Mutating a nanobody against an SRPBCC domain-containing protein

The target is an SRPBCC domain-containing protein from Bacteroidota: MKNFDWTSFTKRIAIKSSLPEIYEAWTVAANLEKWFLERVVFQVNDNLIEHTEPAKEGITYNWYWYLEATPMNGEILSANGKDFFQFTFEGSSLVDVKLSTLDEYVIVELRHYNIPQDDNSKQHIRLGCSNGWAFYLHNLKSVYEGGIDLRNKDPKLGVMINN

The starting nanobody, numbered sequentially along its chain, is: QVQLQESGGGLVQAGGSLRLSCAKSGRTFRVHNMGWFRQAPGKEREFVAAIDLLFGFTNYADSVKGRFTILRDKGMNTAYLQMNSLEPEDTAVYYCAAGGRFFFTEERIAFWGQGTQVTVSS

This is the structural model for those sequences.
């Protein structure tokens, strides 16, 4: 029997764009708000980072999704300025975003790992974030290839996969 | 704003059953999870049960597994906690809780009910 890895998963998507543009899609608050978040706060030592400045190692974040009452809070652990971005996500678990190029594409490889193995974490992180990242990576592709923002912003709709 | 209205608490003898309900209303924010916490006199508030409103996944504290069942209605507006084989140790104020997609711990709960007293006599 193949053992299911409850502690990590990897997603890959190809986006017709440039490496600098996709790097800044992940690291600049104004750009994250185009595809991933309603509002981004980046801080260092309680000082706000300008909305158009790339995030750097050691910055803390408060991330607000549409229609969510509370933010996720975490830390940027690595940001090399070109093709690698690492942050905490859902408490102690980690996300690595690695970028590479293939012809006209930027390949986004997202690895979410160090996921705790209690039942809550299995449900909400291993399974829940796996579904969420699948949606948001598709939205990144849609927005950055000239499509529409697929996120539900209408509070009258019930629970949907595109939140 | 999301508002939570609880009902169904009361006094019951050991071995008995109660069903709590919690209805949510108001819709500025999306609720992905509903559940119950409880607080006995002199103790910290503790997790009891939760249900994911879209997928129906449930999670229970070890102390209530097999005795309590959490359910949702088809409209995803009401959660129920069926409490069977009640013990005096289940005596507590039971709080309905509603959270977003990241509902794992007390600090992630966005909305709380006012609480309903459950008393289990021996």

Every structure and binding outcome here is a prediction from a computed model, with nothing measured.

Would a variant with threonine in place of the binder's Phe104, in CDR3, be preferred over the starting design? Result: No, the starting design is predicted to bind better and remains the running best. Phe104 has no lasting target contact, yet with threonine the binder cannot be placed reliably. Lost contacts do not explain this.

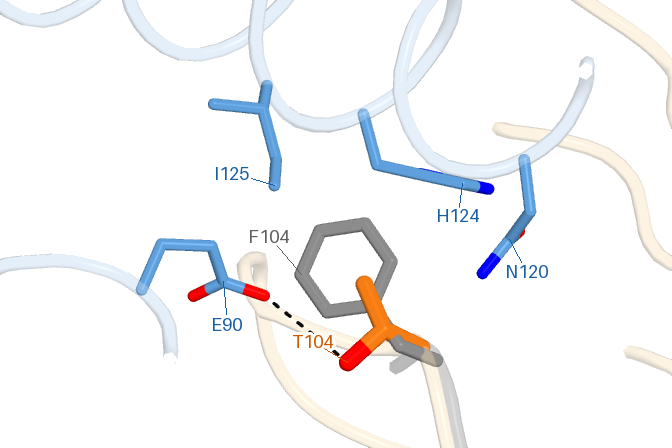
Threonine in place of Phe104 near the target's Asn120, His124 and Ile125, with the old side chain gray, the new one orange and target residues blue. Here and below, any dashes link polar atoms that lie close in one sampled model; some don't hold up in repeat predictions, and the text doesn't count them.

Does leucine in place of Phe29, in CDR1, improve complementarity with the target? Result: No, predicted binding worsens. Phe29 lies against the target's loop residues Leu67, Glu68 and Ala69, whereas the leucine variant has no dependable bound arrangement. A broad, flat ring may cover this loop better than a smaller, branched side chain.

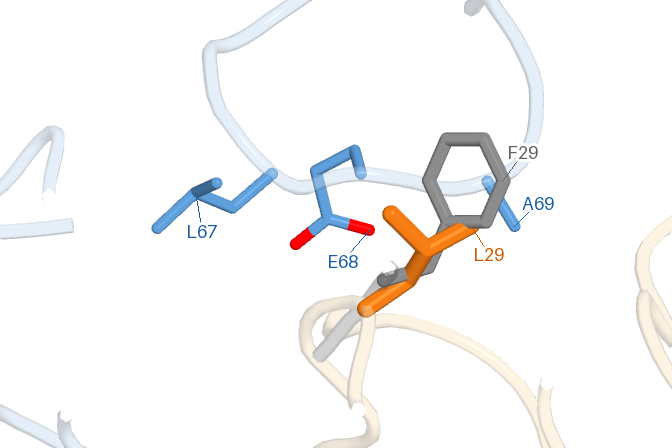
Leucine in place of Phe29, with the target's Leu67, Glu68 and Ala69.

Is tyrosine in place of Val31, also in CDR1, likely to make the binder stickier? Result: No, it is predicted to be less sticky. Valine only grazes the target's Val159, and tyrosine leaves the modeled docking uncertain. Perhaps the larger ring disturbs its binder neighbors Arg30 and His32, which both engage the target.

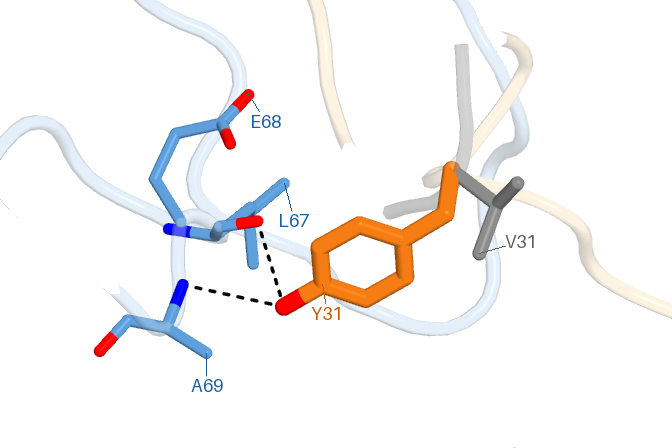
Tyrosine in place of Val31, with the target's Leu67, Glu68 and Ala69.

What does glutamine in place of Phe103, in CDR3, do to the interaction? Result: It tightens the predicted interaction, and this variant becomes the running best. Phenylalanine merely brushes the target's His124. Glutamine settles against the target's Asn120 and Ile125 and hydrogen-bonds to Ser121. The slimmer side chain seems to suit this partly polar patch, even though the binder's Arg30 and Arg101 give up contacts with the target's Asn163.

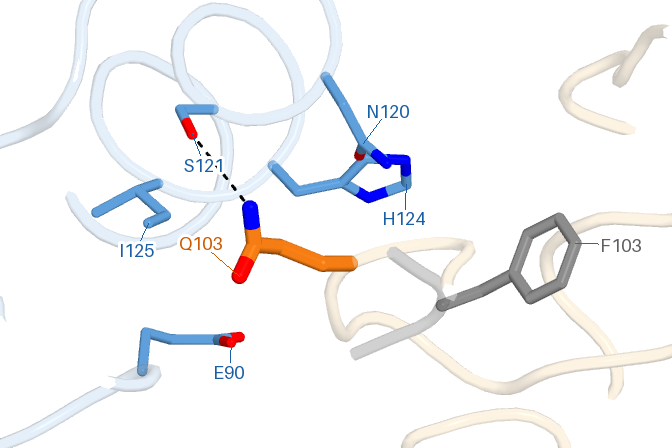
Glutamine in place of Phe103, with the target's Asn120, Ser121, His124 and Ile125.

Would tyrosine in place of the new Gln103 be preferred over the running best? Result: No, the running best is predicted to bind better. Glutamine's contacts with the target's Asn120, Ser121 and Ile125 give way to an unreliable model of the complex. Since phenylalanine also trails glutamine, an aromatic ring probably fits poorly here.

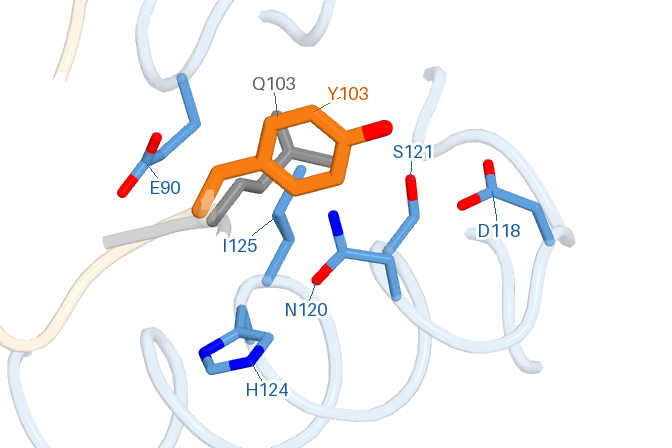
Tyrosine in place of Gln103, with the target's Asn120, Ser121 and Ile125.

Does proline in place of Arg27, in CDR1, improve the fit? Result: No, predicted binding is about unchanged, so arginine stays. Arg27 skims the target's Pro155 and Lys156, while proline makes no consistent contact. The binder's Phe29 trades the target's Glu68 and Ala69 for Pro155, and Arg30 loses a backbone hydrogen bond to the target's Leu67 but reaches Ala69. The gains and losses appear to cancel.

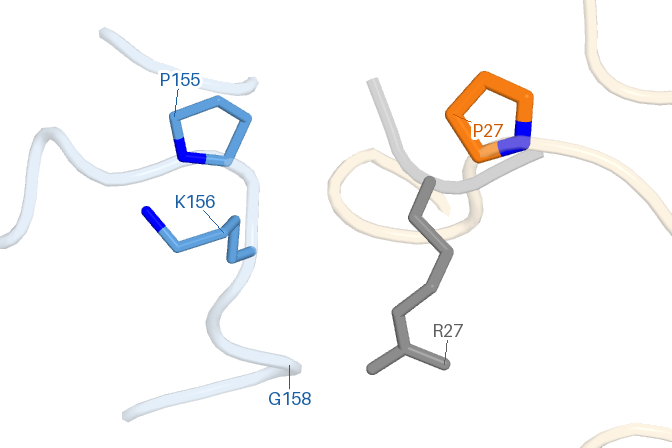
Proline in place of Arg27, with the target's Pro155 and Lys156.

Is tyrosine in place of Asp52, in CDR2, likely to add stickiness? Result: No, the model makes it less sticky. Aspartate just reaches the target's Gln123, and tyrosine only grazes Gln123 and Val159. The binder's Arg101 even gains a backbone hydrogen bond to the target's Glu68, so the contacts leave the decline unexplained.

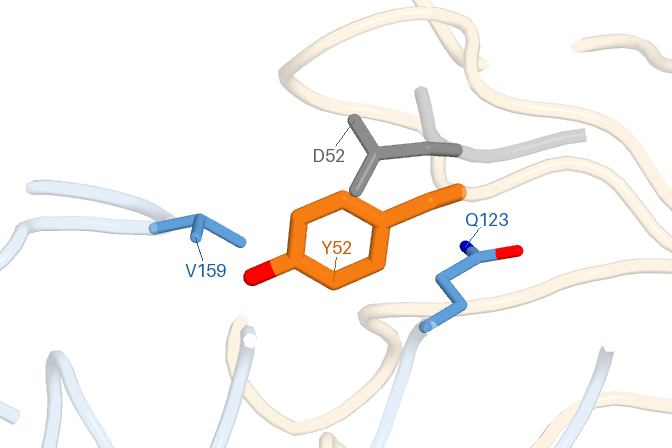
Tyrosine in place of Asp52, with the target's Gln123 and Val159.

What does glycine in place of Phe102, in CDR3, do to the interaction? Result: It tightens the modeled interaction, and glycine joins Gln103 in the running best. The ring's contacts with the target's Trp65, Met72 and Glu90 vanish, while the backbone hydrogen bond to His124 survives. In CDR1, Arg30 gains hydrogen bonds to the target's Asn163 and the backbone of Asn152, and His32 comes against Asn163. Removing bulk or freeing the backbone may let the other loop seat better.

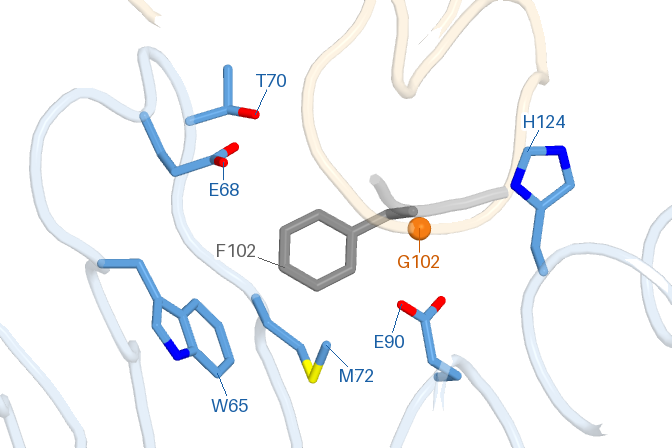
Glycine in place of Phe102, with the target's Trp65, Met72, Glu90 and His124.

Would aspartate in place of Ala110, in CDR3, be preferred over the running best? Result: No, neither is predicted to bind better, and alanine stays. Alanine lightly touches the target's Ala69, whereas aspartate rests against it and hydrogen-bonds to Thr70. The cost of drawing a charged group away from water may offset that bond.

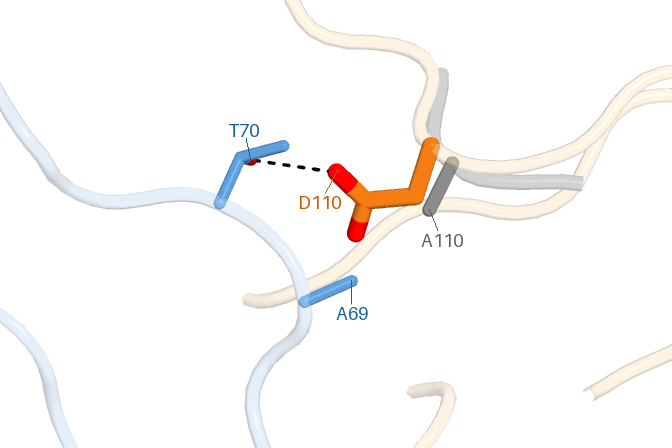
Aspartate in place of Ala110, with the target's Ala69 and Thr70.

Does glutamate in place of Asp52 improve complementarity? Result: No, computed binding is much the same, and aspartate stays. Both acids only skim the target's Gln123, although with glutamate the binder's Phe57 loses its backbone hydrogen bond to that residue. The position seems to tolerate a slightly longer acid better than an aromatic ring.

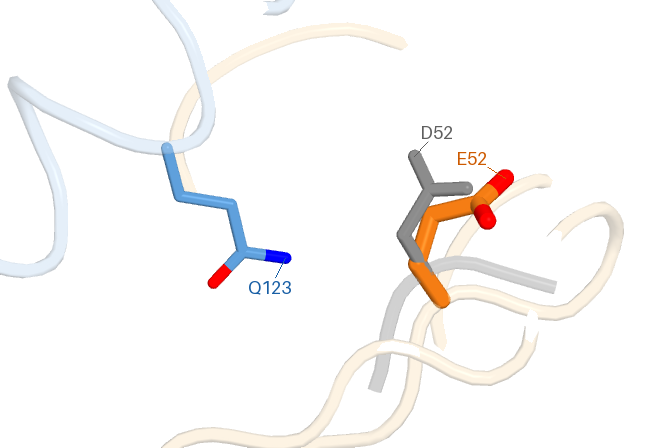
Glutamate in place of Asp52, with the target's Gln123.

Is threonine in place of Arg108, in CDR3, likely to make the binder stickier? Result: No, predicted stickiness hardly changes, and arginine stays. Arg108 forms a salt bridge with the target's Glu90, which the short, neutral threonine does not replace. In this design the bridge appears dispensable.

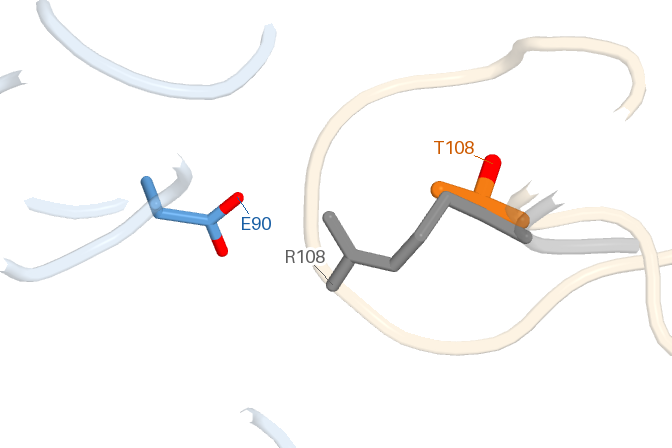
Threonine in place of Arg108, with the target's Glu90.

What happens to the interaction with threonine in place of Asn33 in CDR1, tryptophan in place of Phe55 in CDR2 and valine in place of Phe104 in CDR3? Result: It is predicted to tighten, and all three mutations enter the running best. Thr33 gives up asparagine's faint contacts with the target's Gln123 and His124. The larger Trp55 keeps phenylalanine's contact with the target's Asn131 and adds the hydrophobic Ile161. Val104 retains the backbone hydrogen bond that Phe104 by now makes to the target's Asn120. A backbone bond to the target's Gln123 also passes from the binder's Phe57 to Thr58. Because the mutations arrive together, none can be credited alone.

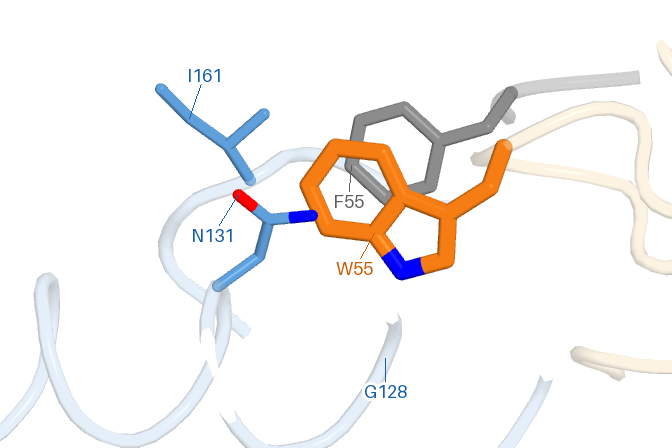
Tryptophan in place of Phe55, with the target's Gly128, Asn131 and Ile161.

Would methionine in place of Arg30, in CDR1, be preferred over the running best? Result: No, the running best is predicted to bind far better. Arg30 lies along the target's Leu67, Val159 and Asn163. It hydrogen-bonds to Asn163 and the backbone of Asn152, and pairs backbone to backbone with Leu67. Methionine meets only the target's Ala69, and the binder's Phe29 slips off the target's Glu68 and Ala69. Arginine's long stem and hydrogen-donating tip probably anchor this whole loop.

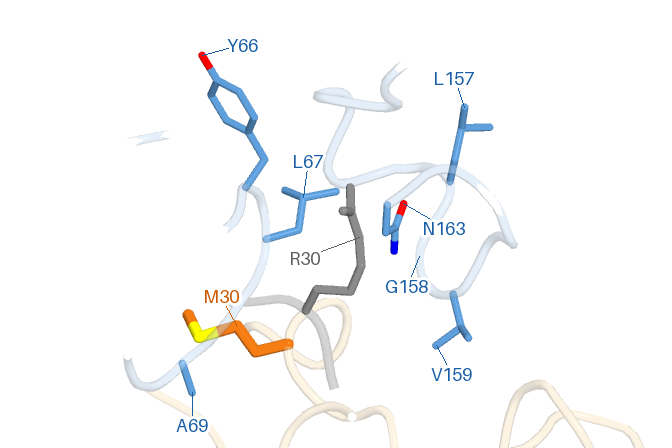
Methionine in place of Arg30, with the target's Leu67, Ala69, Val159 and Asn163.

Does serine in place of Arg108 improve complementarity? Result: No, modeled binding worsens. The salt bridge to the target's Glu90 disappears, and the binder's Arg101 no longer nestles against the target's Glu68. Threonine was tolerated earlier, so either the replacement or the changed surroundings could be responsible.

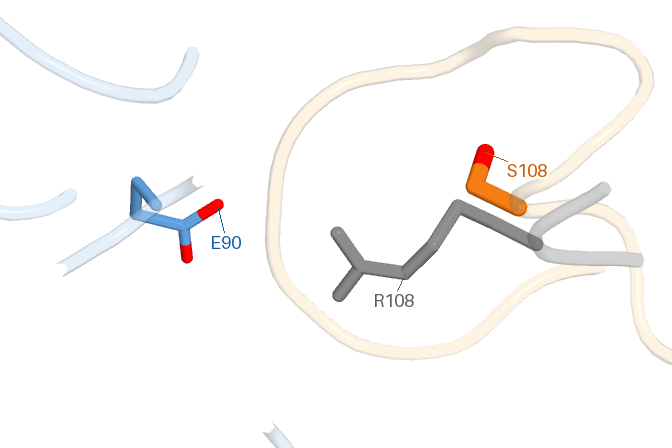
Serine in place of Arg108, with the target's Glu90.

Is proline in place of Gln103 likely to make the binder stickier? Result: No, it is expected to be about as sticky, and glutamine stays. Proline loses the hydrogen bond to the target's Ser121, but keeps contact with Asn120 and Ile125 and adds His124. A snug, nonaromatic side chain may matter more here than that particular bond.

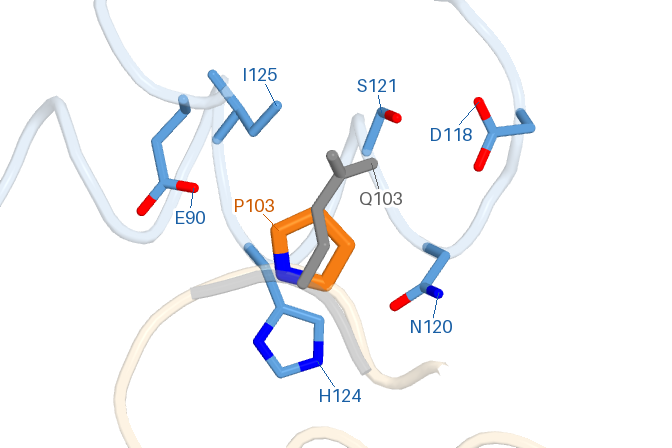
Proline in place of Gln103, with the target's Asn120, Ser121, His124 and Ile125.

What does threonine in place of Arg108 do now that the running best carries Thr33, Trp55 and Val104? Result: It greatly loosens the predicted interaction. As with serine, the bridge to the target's Glu90 goes, and the binder's Arg101 loses its close fit against the target's Glu68, despite gaining a hydrogen bond to the backbone of Asn163. The same mutation was neutral before, which suggests that the value of Arg108 depends on the rest of the binder.

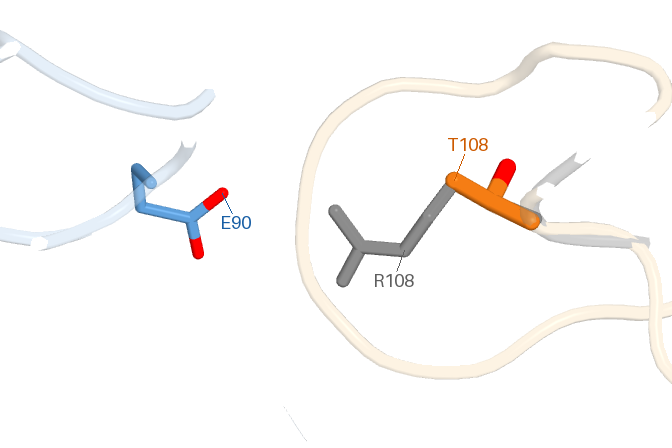
Threonine in place of Arg108, beside the target's Glu90.

Would serine in place of Asn59, in CDR2, be preferred over the running best? Result: Yes, it is predicted to bind far better and becomes the running best. Asparagine hydrogen-bonds to the target's Gln123, whereas serine tucks against Asp119 and Gln123 and bonds to His124. The binder's framework Phe47 now reaches the target's Asn120, Phe57 reaches Gly128 and His32 lies against Glu68, although the binder's Thr58 and Gly102 lose backbone bonds. The shorter side chain plausibly lets this face draw closer to the target's helical surface.

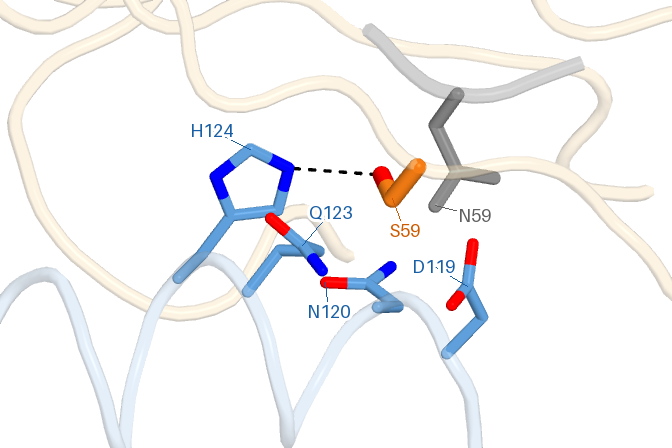
Serine in place of Asn59, with the target's Asp119, Gln123 and His124.

Does tyrosine in place of Val104 improve complementarity? Result: No, predicted binding worsens sharply. Both residues touch the target's His124 and make a backbone hydrogen bond to Asn120. With tyrosine, however, the newly gained contacts of the binder's His32, Phe47 and Phe57 disappear, and others form around the target's Gln123 and His124. The binder may be shifting out of its closer fit. Size alone is a doubtful explanation, since earlier designs accommodate phenylalanine and fare worse with threonine.

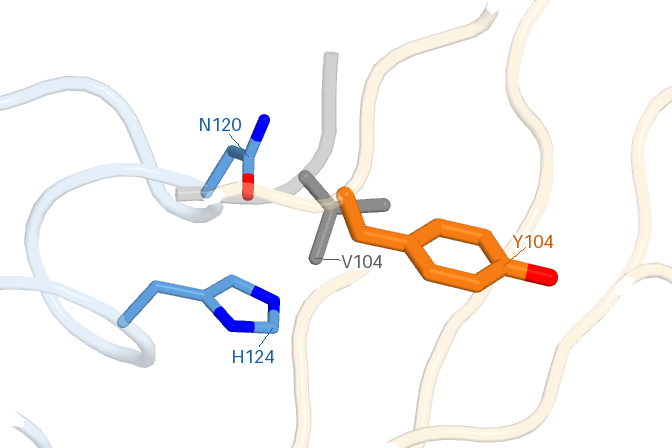
Tyrosine in place of Val104, with the target's Asn120 and His124.

The best design overall carries Thr33, Trp55, Ser59, Gly102, Gln103 and Val104. It has a confidently modeled interface and is predicted to bind far better than the start.

Its sequence is: QVQLQESGGGLVQAGGSLRLSCAKSGRTFRVHTMGWFRQAPGKEREFVAAIDLLWGFTSYADSVKGRFTILRDKGMNTAYLQMNSLEPEDTAVYYCAAGGRGQVTEERIAFWGQGTQVTVSS

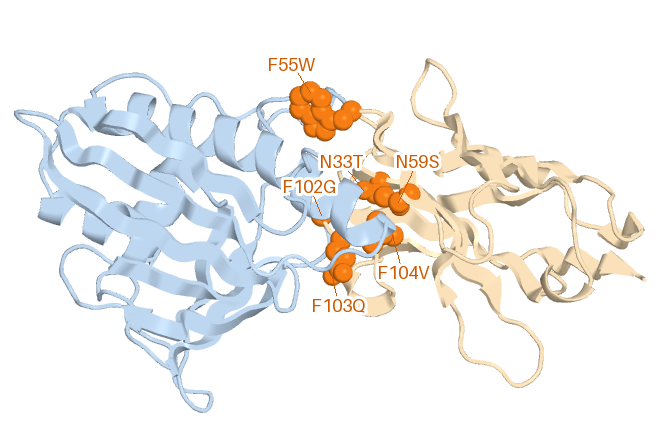
The final complex, with the target pale blue, the binder pale orange and side chains that differ from the start as orange spheres.

What, then, does this target want from a binder? Against its loops, the predictions favor an aromatic ring at binder position 29, covering Leu67 to Ala69, and arginine at 30, reaching Asn152 and Asn163. They also favor positive charge opposite its acids: the binder's Arg108 pairs with Glu90, and Arg101, never mutated here, with Glu68. The binder's Leu54 and Trp55 supply hydrophobic cover around the target's Val159 to Ile161, though neither is tested alone.

Near the target's helical stretch from Asp119 to Ile125, the predictions favor modest side chains: serine at binder position 59, glycine at 102, and glutamine or proline at 103. Position 104 appears to suit a nonpolar residue, as both hydroxyl-bearing replacements fare worse. The predictions argue against tyrosine at 31, 52, 103 or 104, against replacing Phe29 with leucine or Arg30 with methionine, and against assuming that a contact dispensable in one design stays dispensable in the next.